Q: The target is a peptidoglycan binding-like domain-containing protein from Sordariales: MHLSTLILAPLLILAAAAQPDCTRADHYKPGSTAIYMPFRGNSIECELGIDNNNNGVKALQEQINLCYGRYLDAKLSVDGDFGPKTRTAVRVVQGRVGAQVDGRYGPETRGLMNWGVYFNGNPSDVVCKTLAKWRSS
The starting nanobody binder, numbered sequentially like the target, is: QVQLQESGGGLVQAGGSLRLSCAASAAIFSTNTMGWYRQAPGKERAAAAAATPAGVTSAADSVKGRFTISRDNAKNTVYLQMNSLKPEDTAVYYCAALPGFRRDPDYWGQGTQVTVSS

Modelled complex:
Amino acid sequence: MHLSTLILAPLLILAAAAQPDCTRADHYKPGSTAIYMPFRGNSIECELGIDNNNNGVKALQEQINLCYGRYLDAKLSVDGDFGPKTRTAVRVVQGRVGAQVDGRYGPETRGLMNWGVYFNGNPSDVVCKTLAKWRSS
Amino acid sequence: QVQLQESGGGLVQAGGSLRLSCAASAAIFSTNTMGWYRQAPGKERAAAAAATPAGVTSAADSVKGRFTISRDNAKNTVYLQMNSLKPEDTAVYYCAALPGFRRDPDYWGQGTQVTVSS
Repeated sequence: MHLSTLILAPLLILAAAAQPDCTRADHYKPGSTAIYMPFRGNSIECELGIDNNNNGVKALQEQINLCYGRYLDAKLSVDGDFGPKTRTAVRVVQGRVGAQVDGRYGPETRGLMNWGVYFNGNPSDVVCKTLAKWRSS
Repeated sequence: QVQLQESGGGLVQAGGSLRLSCAASAAIFSTNTMGWYRQAPGKERAAAAAATPAGVTSAADSVKGRFTISRDNAKNTVYLQMNSLKPEDTAVYYCAALPGFRRDPDYWGQGTQVTVSS
């Protein structure tokens, strides 16, 4: 049946698009400004979720507090432990930016969320933008 | 009562060094960016340096390369190491804790005087 052969050709989109776990943090420079972000090796192409415990989680917790803290019941402790409170905060971010609300930090959430820096050493002057907007700065 | 406490100010000759300390409560320290501000005579209070809970630091252009901010999480204390001091660094130095969104600090220390003689 010719219908059977057509079904097989287009459907092998592997879930291997899931990225490896982030394990550290570093500065990513999408344009002229460096953003403190989760990394694996030298790449930002990584994910975080329940049970991750590392400096990448610290960077995520800090960035959520920085740009989304006013939408949380309480700021996250920046402890590097992706527990239930961090999962809940990621869900809040995802809801606000229109990402799938699954409580995992991955490629969609990374692309849609705002990332921030303190401007010129002034802790009262925080600028938050998506990576795309930072890249065009 | 007192949520941020500065210490370490004093009189120092130009070219000298000082280290300021600011002890904070655990609740403030673990969730807030800690900053150092300074107010020179006749001037407005201005930001000097900041350190985030994750350990990211920044400094104002006027002190970059001379002042280094650091955090000791075990002591809930932030430090400002000031090197190559100049007479224009003379100011009252304030520790502050910040919510991280474009707002004035929520908490201030009482301030510590730094005087740099020529």

A: All structures and binding effects here are computed predictions, not measurements.

Q: The first trial is A59→S + G100→W. Binder A59 in CDR2 grazes target N120 and G121; G100 in CDR3 grazes target L66, K75, Y118 and V126. What's the predicted binding outcome?

A: No meaningful shift, so neither is kept. S59 stays peripheral, while W100 rests against target G69 and K75 without evident gain.

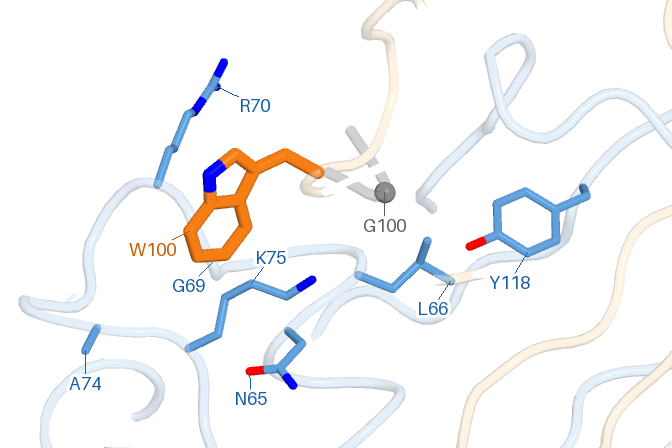
G100→W near target L66, G69 and K75, with the old side chain gray, the new orange and target residues blue. These views use one predicted model apiece and draw its polar contacts as dashes; some don't hold up in repeat predictions, and the text doesn't count them.

Q: Binder T33 in CDR1 hydrogen-bonds and packs with target Y118; R102 in CDR3 salt-bridges target D125 and touches V126. Is T33→S + R102→K predicted to harm or help?

A: Harm, with no reliable pose. Losing threonine's methyl or arginine's broad charged tip could be responsible.

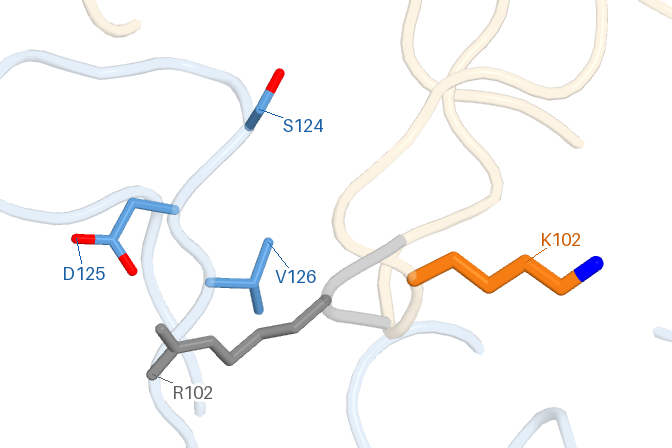
R102→K beside target S124, D125 and V126.

Q: Binder V56 in CDR2 leans on target Y36, and G100 makes only glancing contacts. How is V56→I + G100→N expected to fare against the parent sequence?

A: Worse, and its placement is uncertain. Isoleucine may crowd the tyrosine, but asparagine's effect cannot be separated.

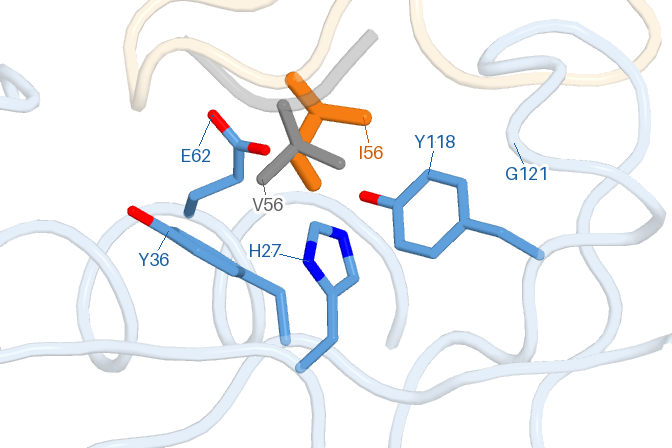
V56→I near target H27, Y36 and Y118.

Q: Binder A50 in CDR2 sits against target P123. What consequence does A50→G have for predicted binding?

A: It weakens, and no convincing pose emerges. In this sequence, the methyl may help seat the proline ring.

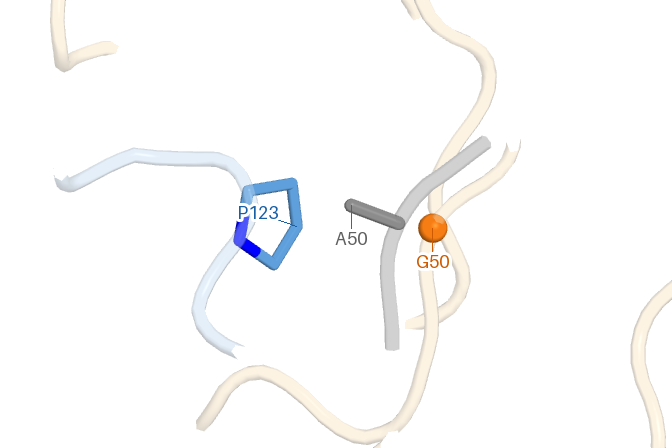
A50→G beside target P123.

Q: Binder F101 in CDR3 lies against target R70. What's the computed outcome of F101→A?

A: Little change, so it is dropped. Alanine just brushes target L66, and binder R102 loses its salt bridge to target D125. Neither ring nor bridge seems essential here.

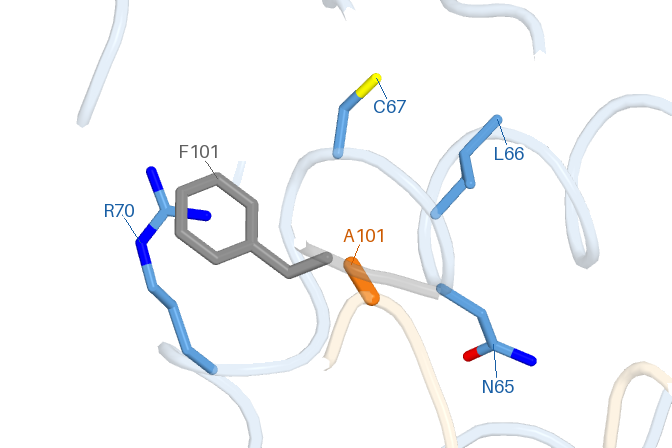
F101→A near target L66 and R70.

Q: Binder S58 in CDR2 skims target Y118 and G121, and G100 remains loosely engaged. Does S58→Y + G100→K look harmful or helpful in the model?

A: Very harmful, with no dependable pose. Tyrosine may not fit, or lysine may be repelled by target K75.

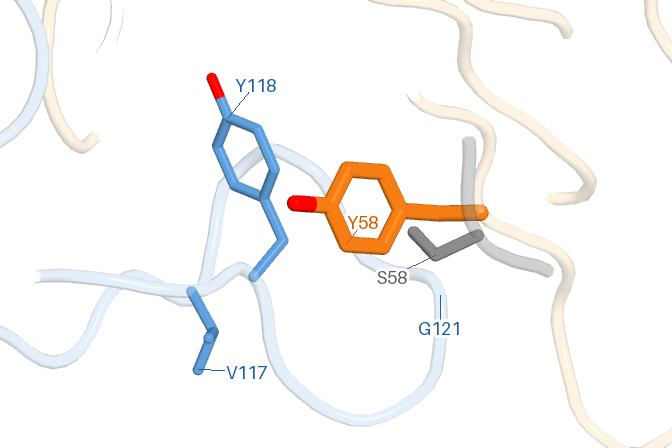
S58→Y near target V117, Y118 and G121.

Q: Binder L98 in CDR3 contacts target P123 and S124. How does L98→I compare with the parent sequence in the predictions?

A: It fares worse, without a trustworthy pose. Isoleucine branches closer to the backbone, which may be awkward at the base of CDR3.

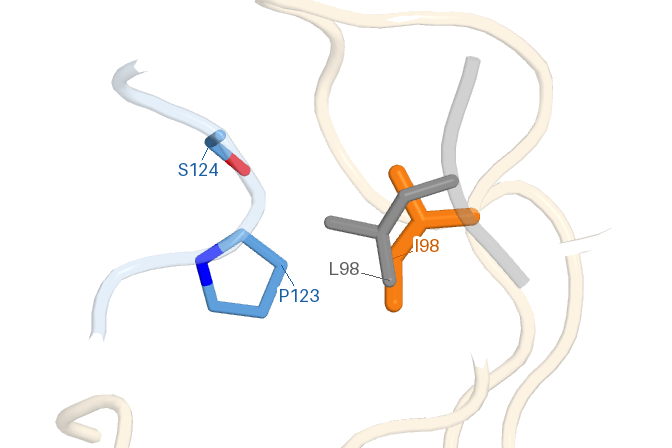
L98→I beside target P123 and S124.

Q: Binder D104 in CDR3 grazes target S124. What is D104→N expected to do to binding?

A: Essentially nothing, so it is not kept. N104 has no stable partner. Binder T52 gains packing on target P123, perhaps offsetting binder T33 and A47 losing contacts with target Y118 and N122, respectively.

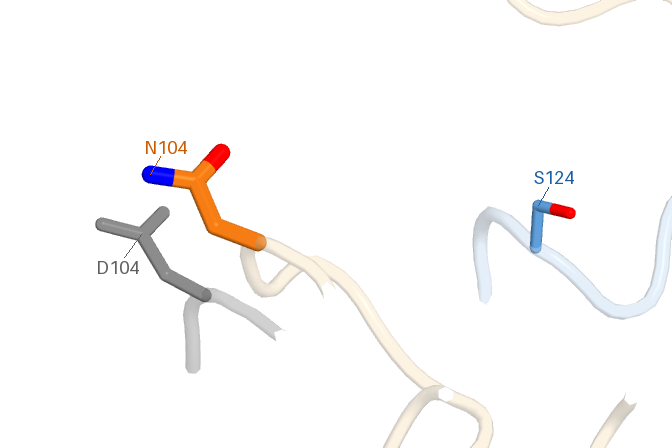
D104→N near target S124.

Q: Binder P99 in CDR3 hydrogen-bonds through its backbone to target K75. What's the predicted outcome of P99→A?

A: An improvement, and it joins the parent sequence. That bond persists, though binder T33 stops packing on target Y118 and binder R102 loses its bridge to target D125. The contacts don't explain the gain; removing proline's constraint may relax the loop.

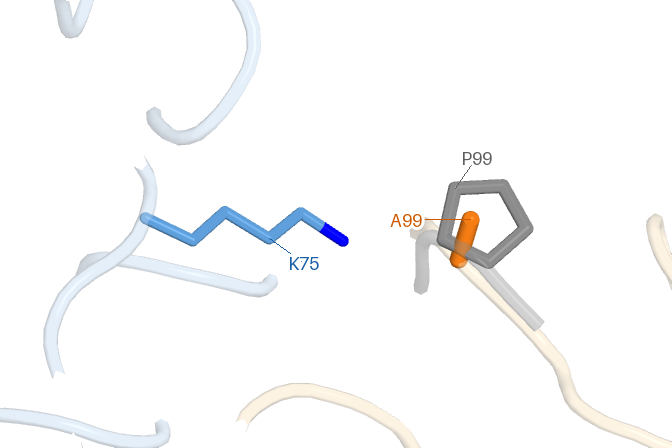
P99→A beside target K75.

Q: Binder S58 now hydrogen-bonds to target N122. Is S58→G modelled as harmful or helpful?

A: Helpful, and it carries forward. Glycine gives up that bond and only skims target G121, N122 and P123. Extra room or flexibility may matter more beside this target loop.

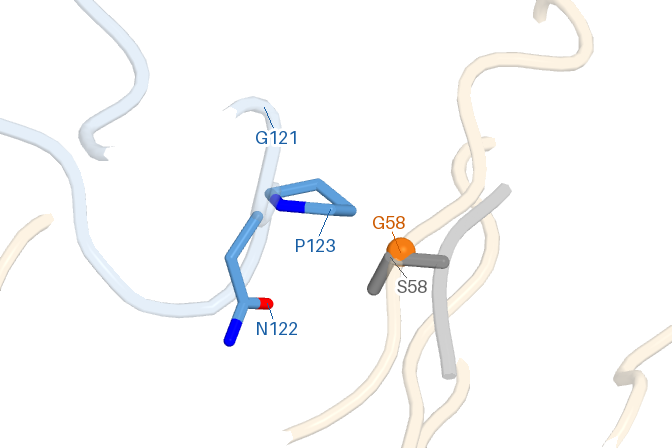
S58→G beside target G121, N122 and P123.

Q: Binder T31 in CDR1 touches target K75, and V56 now nestles against target Y36, Y118 and P123. How should T31→S + V56→F fare against the parent sequence, by prediction?

A: Far worse, with no credible pose. Phenylalanine may overfill valine's niche, echoing the isoleucine variant, but both trials include a second mutation.

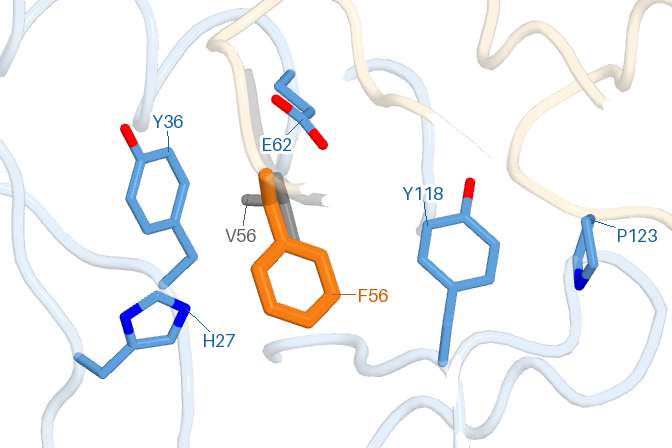
V56→F among target H27, Y36, Y118 and P123.

Q: Binder T57 in CDR2 brushes target G121 and P123, while L98 rests on target S124. What consequence does T57→Q + L98→Y have for computed binding?

A: Practically none, so both are dropped. Q57 stays marginal. Y98 packs and hydrogen-bonds with target S124, but binder F101 loses packing on target L66, possibly cancelling the benefit.

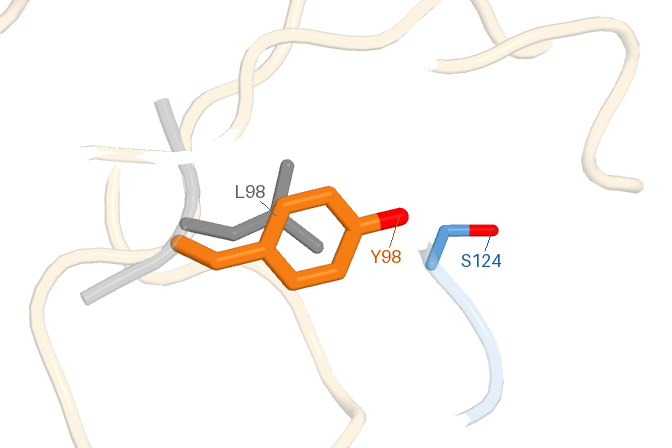
L98→Y beside target S124.

Q: Binder T52 in CDR2 hydrogen-bonds to target E62 and packs against E62 and P123. What's the expected binding outcome of T52→I?

A: A large reduction, with no reliable pose. Isoleucine probably puts nonpolar bulk where the glutamate needs a hydroxyl partner.

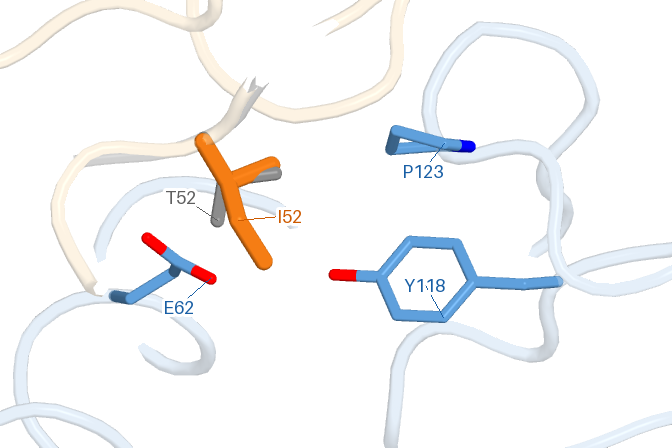
T52→I laid onto the earlier design's pose, near target E62, Y118 and P123.

Q: Binder D104 now has no lasting target contact. Is D104→K predicted to harm or help?

A: Help, and it is kept. Lysine has no lasting contact either, so contacts offer no explanation. Since neutral asparagine changed little earlier, positive charge may act indirectly.

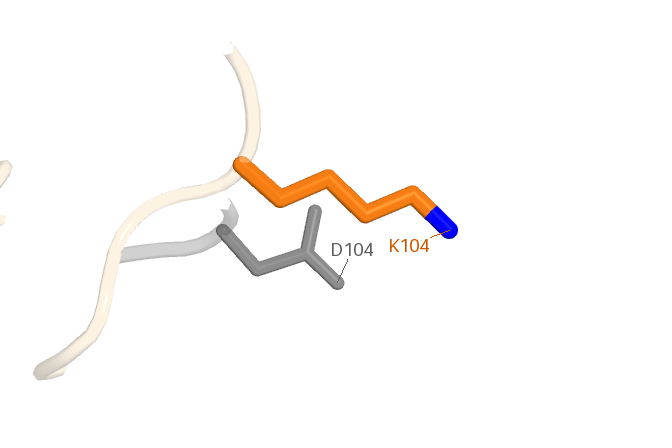
D104→K, with no target residue close enough to draw.

Q: Binder A54 in CDR2 tucks against target Y36, K58 and E62, its backbone hydrogen-bonding to E62. How does A54→Y fare against the parent sequence in the model?

A: Far worse, and its placement is unresolved. The aromatic ring is probably too large for this snug spot against the target helix.

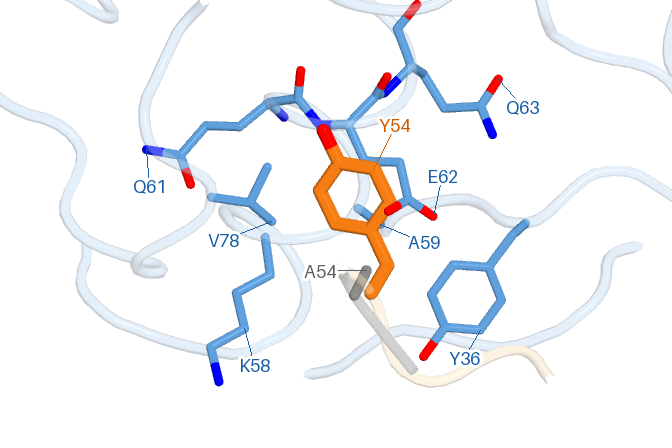
A54→Y laid onto the earlier design's pose, near target Y36, K58 and E62.

Q: Binder A50 now packs against target P123 and S124. What consequence does A50→G have for predicted binding in this parent sequence?

A: It strengthens, and the mutation stays. The G50 backbone hydrogen-bonds to target N122. Binder T31 gains a backbone hydrogen bond to target N65, and binder Y37 packs on target S124 and bonds to its backbone. Binder V56 and F101 lose packing on target P123 and L66, respectively.

The same mutation hurt earlier, so the intervening P99→A, S58→G and D104→K presumably permit a fit in which losing the methyl pays off.

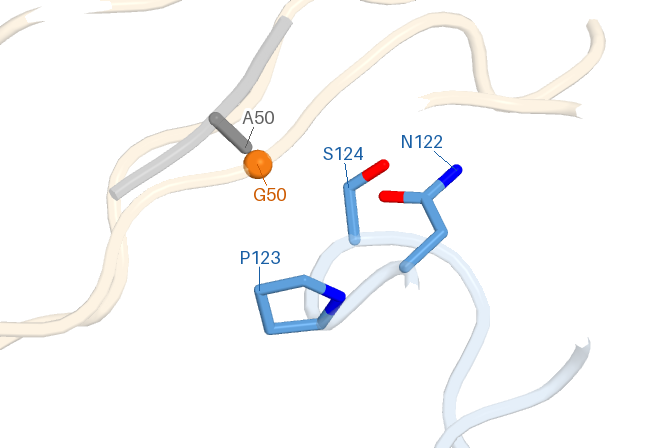
A50→G beside target N122, P123 and S124.

Q: Binder L98 rests on target S124, and F101 only grazes target L66. What's the predicted outcome of L98→G + F101→R?

A: An improvement, and both are kept. G98 has no steady contact, while R101 packs on target F119 and V127, salt-bridges D125 and forms a backbone-to-backbone hydrogen bond with V126. Binder A99 now touches target S124, and binder V56 regains target P123.

In exchange, binder T33 leaves target P123, binder G100 loses a backbone bond with target L66, and binder R103 approaches the like-charged target R70. Glycine may let CDR3 rearrange so arginine reaches the target strand, but neither mutation is tested alone.

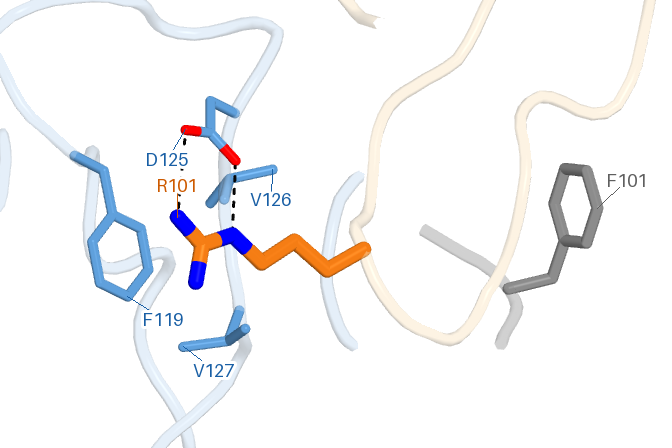
F101→R, with the old binder laid onto the new pose, near target F119, D125, V126 and V127.

Q: Which design is best overall?

A: The one with A50→G + S58→G + L98→G + P99→A + F101→R + D104→K, predicted to bind far better than the start, with a confidently modelled interface: QVQLQESGGGLVQAGGSLRLSCAASAAIFSTNTMGWYRQAPGKERAAAAGATPAGVTGAADSVKGRFTISRDNAKNTVYLQMNSLKPEDTAVYYCAAGAGRRRKPDYWGQGTQVTVSS

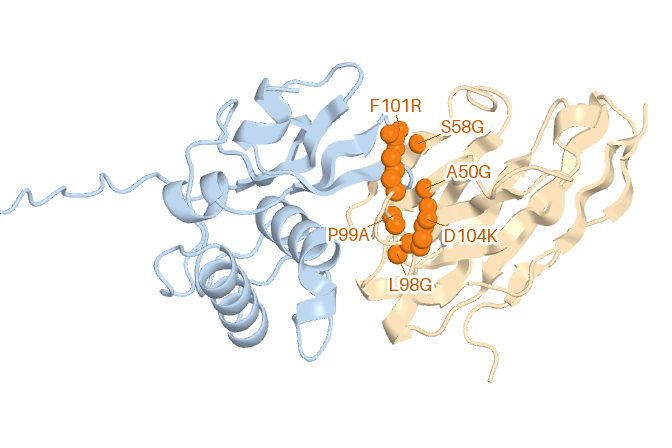
The final complex, with the target pale blue, the binder pale orange and side chains differing from the start as orange spheres.

Q: What does this target want from a binder?

A: The predictions favor a compact CDR2: a small hydroxyl side chain at binder 52 and alanine at 54 against target E62, P53 against target V78, and a modest hydrophobe, V56, against target H27, Y36, Y118 and P123.

Along the target's N120–S124 loop, they favor glycine at binder 58 and, in the later background, at 50, with framework Y37, A47, A49, D61 and K64 adding contacts. Binder T31, N32 and D106 engage target K75.

In CDR3, they favor alanine over proline at 99, lysine at 104, and glycine at 98 together with arginine at 101, whose length and charge suit target F119, V127 and D125.

They disfavor isoleucine at binder 52 or 98, tyrosine at 54 and, less certainly, extra bulk at 56 or 58.